The target was the DNA-binding response regulator MtrA from an Anaerolineae bacterium, possibly one domain of the full protein. Response regulators are bacterial signalling proteins, typically switched by phosphorylation. The binder was an antibody Fv, a heavy-chain and a light-chain variable domain. Structures and outcomes alike were computed: a prediction model's estimate of the interface, not an assay, sorted the designs.

Target sequence: MSNLTKVLLVDDDPSTRHLFEAVLEYHNIQLMIAGSESEAVECLKETSPDIIVLDIVLPGKDGYKVLKTLRATPQCQCPVIATTAYYTLDSLPEFVQRGFDGYLLKPIHPENLVQYLEGVVGG

Starting design: VH: EVKLQQSGAELVKPGASVKLSCTASGFELTYRATHWVKQRPGQGLEWIGRIIPSNRNTKYDPKFQGKATITVDMYSNIAYLRLTSLTSEDTAVYYCGRIRDTGNKKLWGAGTTVTVSS VL: DIELTQSPSSVPVTLGESVSISCRSSTSVSDIQGFLQPYWFLQRPGQSPQLLIYYGFVRASGVSDRFSGSGSGTDFTLRISRVEAGDFGVYYCLQRSGSLFTFGSGTKLEIK

Residues are numbered sequentially along each chain shown, not by an antibody scheme.

The heavy chain covered the target's N-terminus (Met1, Asn3), Gln77 to Pro79, Asp101 and the C-terminal Val121 to Gly123. Its Arg32 and Arg100 both formed salt bridges with target Asp101. The light chain covered a less polar stretch, including target Leu92, Pro93, Val96, Tyr103, Leu105, Asn112 and Tyr116. This starting design was the first baseline.

## Design 1: heavy-chain Tyr31, light-chain Tyr54

The changes were heavy-chain Tyr31→Arg + light-chain Tyr54→Arg. Tyr31, in the first heavy-chain loop, lay against target Gln77 and Cys78. Tyr54, a framework residue beside the second light-chain loop, rested on target Val96.

The pair was predicted to bind more weakly, so the baseline stayed. The model did not settle on a reliable placement for either arginine. Both changes gave up an aromatic ring for a charged chain, which may have cost nonpolar contact, but the two effects were not separated.

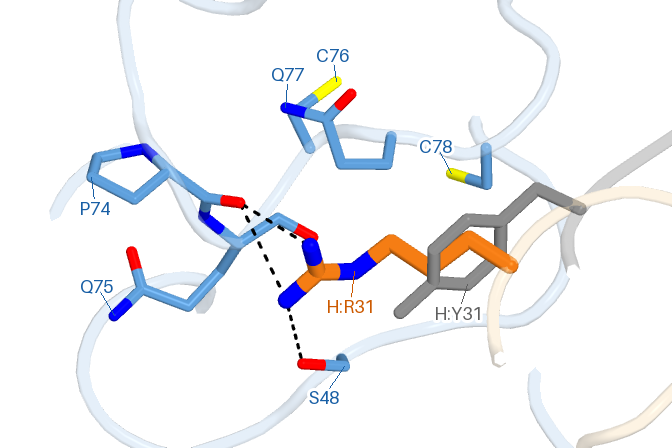
Heavy-chain Tyr31→Arg near target Ser48, Gln77 and Cys78, with the old side chain in gray, the new one in orange and the target in blue. Throughout, dashed lines are the polar contacts of just the one model drawn; the text counts only contacts that most of the models share.

## Design 2: heavy-chain Ile52 and Ile99

Here the changes were heavy-chain Ile52→Lys + Ile99→Val. Ile52, in the second loop, packed against target Asn3, Val121 and Gly122. Ile99, in the third loop, touched target Gly123.

The calculation disfavored the pair, and the baseline was kept. Neither new contact could be placed with confidence. Lysine puts a charge where a nonpolar side chain had been packing, a plausible source of the loss, though Ile99→Val may have contributed.

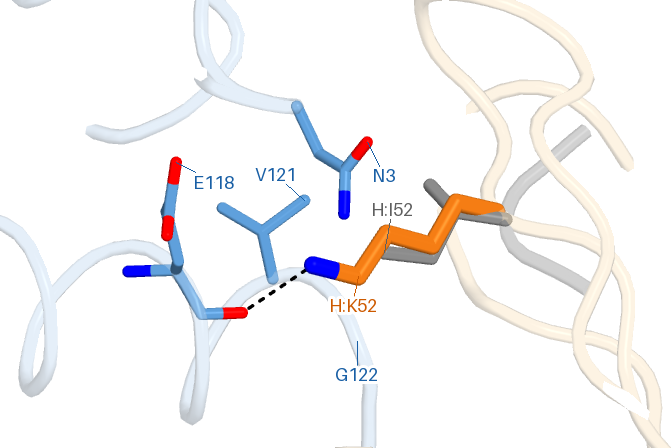
Heavy-chain Ile52→Lys near target Asn3, Val121 and Gly122.

## Design 3: heavy-chain Asn57, light-chain Ile32

The changes were heavy-chain Asn57→Glu + light-chain Ile32→Met. Asn57 hydrogen-bonded to the backbone of target Met1 and packed on Asn3. Ile32, in the first light-chain loop, packed on target Asn112.

Predicted affinity fell, leaving the baseline in place. The new contacts were again unresolved. Glutamate adds a negative charge where a neutral amide had fitted, which may have hurt, but the methionine cannot be cleared.

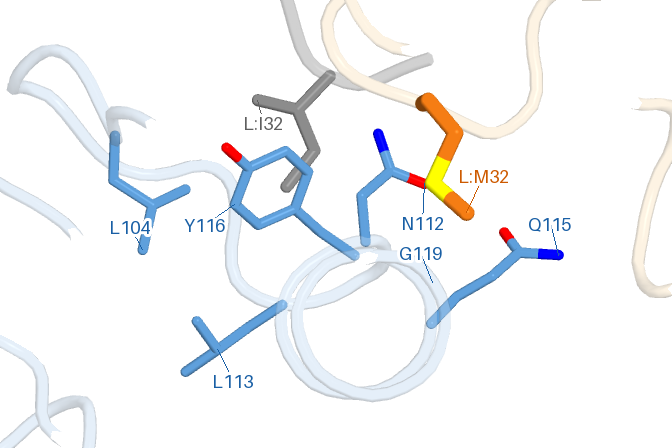
Light-chain Ile32→Met near target Leu104, Asn112 and Tyr116.

## Design 4: heavy-chain Ser54, light-chain Ile32

This design combined heavy-chain Ser54→Pro + light-chain Ile32→Thr. Ser54, in the second heavy-chain loop, made only marginal contact with target Asp50. Ile32 still packed on target Asn112.

It was predicted to bind more weakly than the baseline, which did not move. No dependable contacts were available for either new residue. Threonine is smaller and more polar than isoleucine, so lost nonpolar packing is one possible reason; the proline is another suspect.

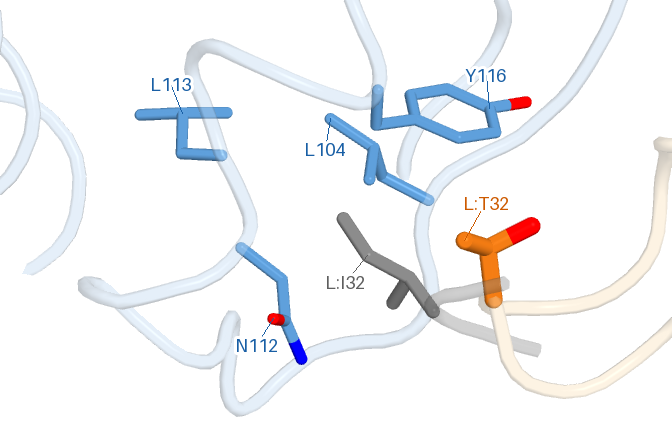
Light-chain Ile32→Thr near target Leu104, Asn112 and Tyr116.

## Design 5: heavy-chain Thr102, light-chain Gln33

The changes were heavy-chain Thr102→Pro + light-chain Gln33→Tyr. Thr102, in the third heavy-chain loop, had no steady target contact. Gln33, in the first light-chain loop, packed on target Leu105 and hydrogen-bonded to its backbone.

The pair was predicted to bind more tightly, and both changes were carried into a new baseline. Pro102 now packed on target Gly99 and Asp101. Tyr33 reached target Leu104, His109, Asn112 and Tyr116, with a hydrogen bond to the backbone of His109. Tyrosine's larger aromatic surface probably helped, although the proline's share is unknown. Nearby, heavy-chain Arg100 gained a hydrogen bond to the backbone of target Val120.

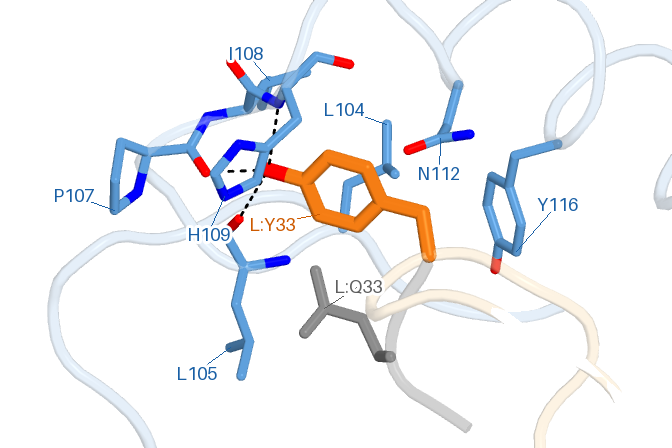
Light-chain Gln33→Tyr near target Leu104, His109, Asn112 and Tyr116.

## Design 6: light-chain Asp31 and Phe101

The changes were light-chain Asp31→Asn + Phe101→His. In the new baseline Asp31, in the first loop, had no steady target contact; Phe101, in the third, grazed target Gly122 and Gly123.

This design was disfavored by the calculation, so the baseline held. Asn31 came only marginally near target Leu89, and His101 grazed the same two glycines as before. Light-chain Ile32 lost its packing on target His109, and Phe57 its packing on Leu89, while Tyr55 gained Val96. These small shifts do not clearly explain the fall.

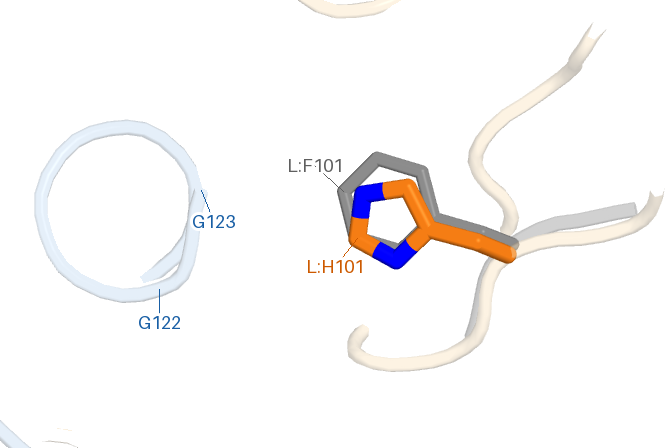
Light-chain Phe101→His near target Gly122 and Gly123.

## Design 7: heavy-chain Ile52 and Ser54

Two neighbors in the second heavy-chain loop were altered: Ile52→Ala + Ser54→Ala. Ile52 packed on target Asn3, Val121 and Gly122, and Ser54 now hydrogen-bonded with target Asp50.

Predicted affinity fell sharply, and the baseline was unchanged. The model gave no trustworthy contacts for the alanines. Alanine is too small to fill isoleucine's space and cannot replace serine's side-chain hydrogen bond; either loss, or both, could lie behind the result.

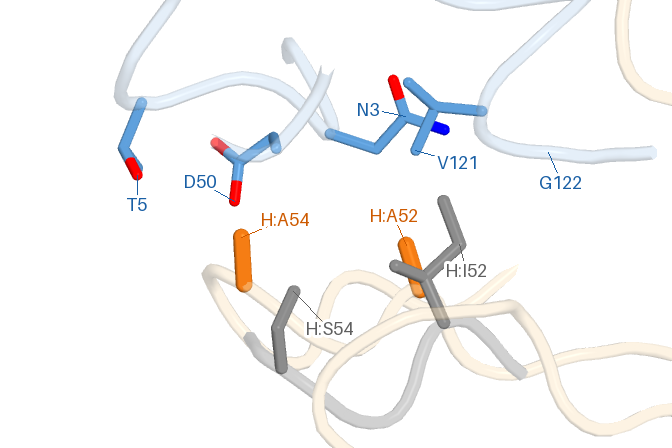
Heavy-chain Ile52→Ala and Ser54→Ala near target Asn3, Asp50, Val121 and Gly122.

## Design 8: heavy-chain Arg100

A single change was made in the third heavy-chain loop, Arg100→Asp. The arginine hydrogen-bonded to the backbone of target Val120, and in the starting design it had paired with target Asp101.

The design was predicted to bind far more weakly, so Arg100 stayed in the baseline. Asp100 had no well-defined contacts. Repulsion between its negative charge and target Asp101 is a likely reason.

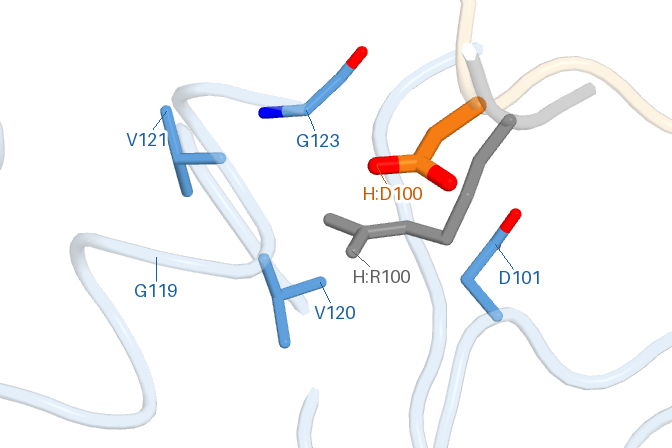
Heavy-chain Arg100→Asp near target Asp101, Val120 and Gly123.

## Design 9: light-chain Asp31 and Phe101

The changes were light-chain Asp31→His + Phe101→Leu. Asp31 had no steady target contact, and Phe101 only skimmed target Gly122 and Gly123.

The calculation found essentially no difference, and the baseline was retained. Neither new side chain made a steady contact. The residues replaced had contributed little direct contact, which fits the flat result.

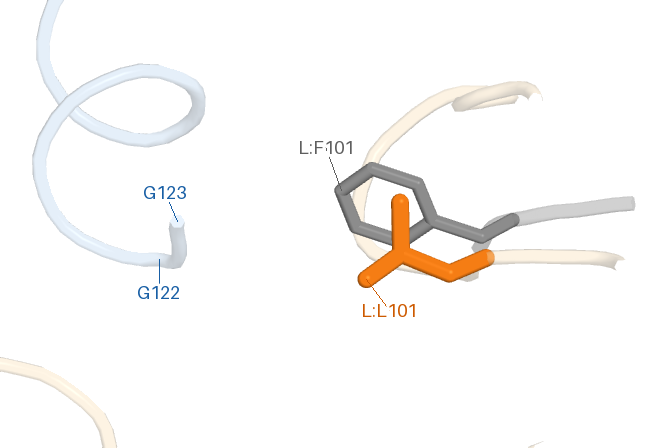
Light-chain Phe101→Leu near target Gly122 and Gly123.

## Design 10: heavy-chain Arg100

The change was heavy-chain Arg100→Met, which removed the side chain bonded to the backbone of target Val120.

Predicted affinity was about level, and the baseline kept its arginine. Met100 packed on target Asp101, and its backbone hydrogen-bonded with that of target Gly123. With the aspartate result, this suggests that a negative charge here does more harm than the mere loss of arginine's positive one.

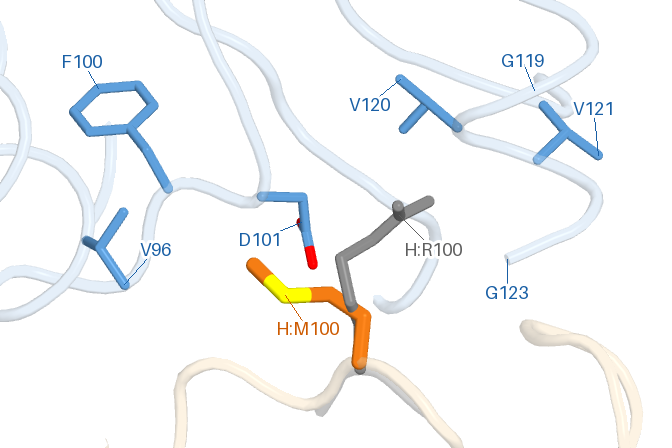
Heavy-chain Arg100→Met near target Asp101, Val120 and Gly123.

## Design 11: light-chain Asp31

Light-chain Asp31→Asn was now made alone. The aspartate had no steady contact with the target.

It was predicted to bind more weakly, and the baseline stood. Asn31 also lacked a steady contact. Contacts changed elsewhere, including the loss of light-chain Ile32 packing on target His109, but they do not explain the outcome.

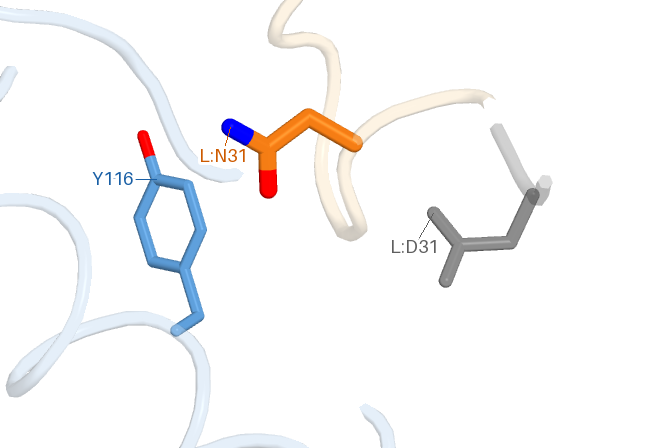
Light-chain Asp31→Asn near target Tyr116, with the old binder laid onto the new pose.

## Design 12: heavy-chain Asn104, light-chain Phe35

The changes were heavy-chain Asn104→Leu + light-chain Phe35→Gln. Asn104, in the third heavy-chain loop, had no steady target contact. Phe35, in the first light-chain loop, packed on target Gly119.

The calculation favored this pair, and both changes joined the baseline. Leu104 still made no steady contact, while Gln35 packed on target Tyr116. Light-chain Tyr55 moved from target Leu92 to Val96. The contacts do not show why the pair gained, or which change mattered.

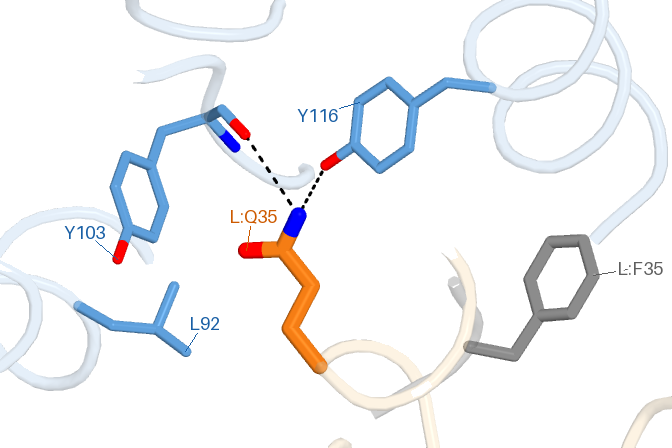
Light-chain Phe35→Gln near target Leu92, Tyr103 and Tyr116, with the old binder laid onto the new pose.

## Design 13: heavy-chain Tyr31 and Pro102

The changes were heavy-chain Tyr31→Ile + Pro102→Asp. Tyr31 packed on target Gln75, Gln77 and Cys78 and hydrogen-bonded to the backbone of Pro74. Pro102 packed on target Gly99.

Predicted affinity dropped by a large margin, and the baseline remained. Neither replacement could be placed reliably. Isoleucine cannot make tyrosine's side-chain hydrogen bond, and aspartate adds negative charge in the neighborhood of target Asp101; the design cannot say which mattered more.

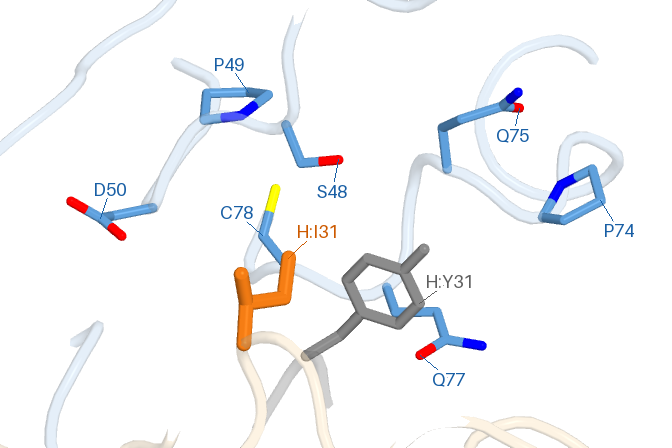
Heavy-chain Tyr31→Ile near target Pro74, Gln75, Gln77 and Cys78.

## Design 14: heavy-chain Ser54, light-chain Ile32

The changes were heavy-chain Ser54→Lys + light-chain Ile32→Leu. Ser54 hydrogen-bonded with target Asp50, and Ile32 had only a faint contact with target Asn112.

This design was predicted to bind more tightly, and both changes entered the baseline. Lys54 formed a salt bridge with target Asp50, packed on Ser48 and hydrogen-bonded to that residue's backbone. Leu32 packed on target Asn112. The opposite charges at Lys54 and Asp50 offer a natural explanation, though leucine may have shared in the gain.

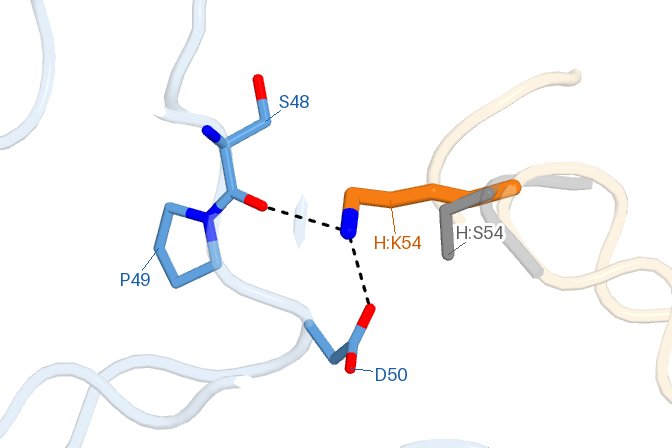
Heavy-chain Ser54→Lys near target Ser48, Pro49 and Asp50.

## Design 15: heavy-chain Ile52

The one change was heavy-chain Ile52→Val. The isoleucine packed on target Asn3, Val121 and Gly122.

Predicted affinity rose, and valine was carried forward. Val52 kept its packing on target Asn3 and Val121 but lost Gly122. Its slightly smaller nonpolar side chain may simply fit better, since the contacts alone show no gain.

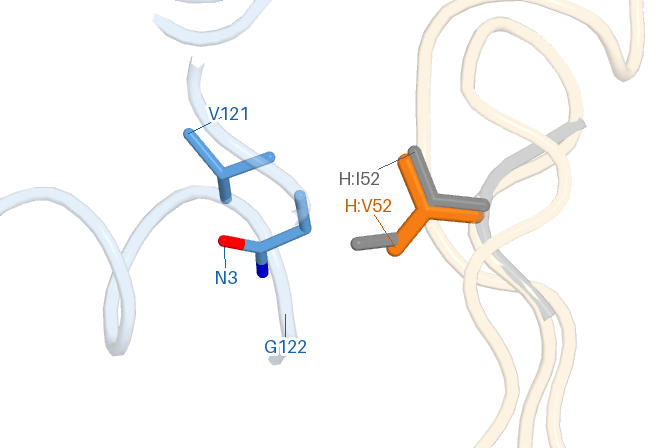
Heavy-chain Ile52→Val near target Asn3, Val121 and Gly122.

## The final design

The last baseline was the best overall, predicted to bind far more tightly than the starting design. It carried heavy-chain Ile52→Val, Ser54→Lys, Thr102→Pro and Asn104→Leu, with light-chain Ile32→Leu, Gln33→Tyr and Phe35→Gln.

Final design: VH: EVKLQQSGAELVKPGASVKLSCTASGFELTYRATHWVKQRPGQGLEWIGRIVPKNRNTKYDPKFQGKATITVDMYSNIAYLRLTSLTSEDTAVYYCGRIRDPGLKKLWGAGTTVTVSS VL: DIELTQSPSSVPVTLGESVSISCRSSTSVSDLYGQLQPYWFLQRPGQSPQLLIYYGFVRASGVSDRFSGSGSGTDFTLRISRVEAGDFGVYYCLQRSGSLFTFGSGTKLEIK

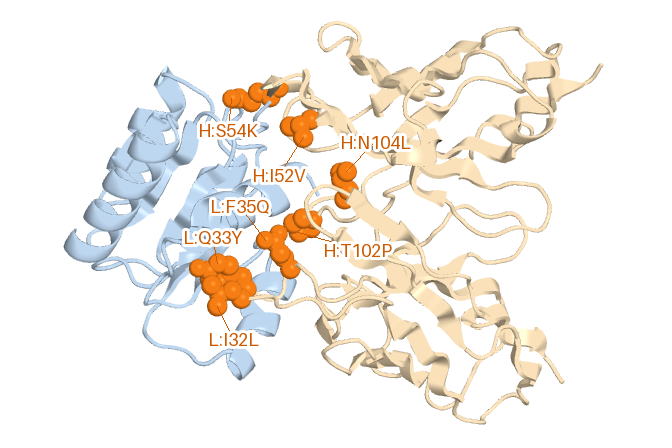
The whole final complex, with the target in pale blue, the binder in pale orange and the side chains that differ from the start as orange spheres.

## What this target wants from a binder

The predictions favor positive charge facing the target's acidic residues. Heavy-chain Lys54 suits target Asp50, and Arg32 and Arg100 suit Asp101. Position 100 tolerated neutral methionine, but aspartate was strongly disfavored.

At heavy-chain position 52, beside target Asn3 and Val121, they favor a medium-sized nonpolar side chain: valine over isoleucine. Designs with lysine or alanine there fell, though each carried a second change. Heavy-chain Tyr31 looks worth keeping near target Gln77 and Cys78, and Asn57 near Met1 and Asn3, with the same caution about paired changes.

On the light chain, Tyr33 suits the surface around target Leu104, His109 and Tyr116, and Leu32 appears compatible with Asn112; both arrived in successful pairs. Tyr54, Tyr55, Phe57 and Val58 line the Pro93 to Val96 side, where only Tyr54 was tested, in a losing pair. Asp31 is best not changed to asparagine, even though its contacts give no reason.

Above all, the predictions advise against adding negative charge near target Asp101 and against trimming the side chains that pack on Asn3 and Val121.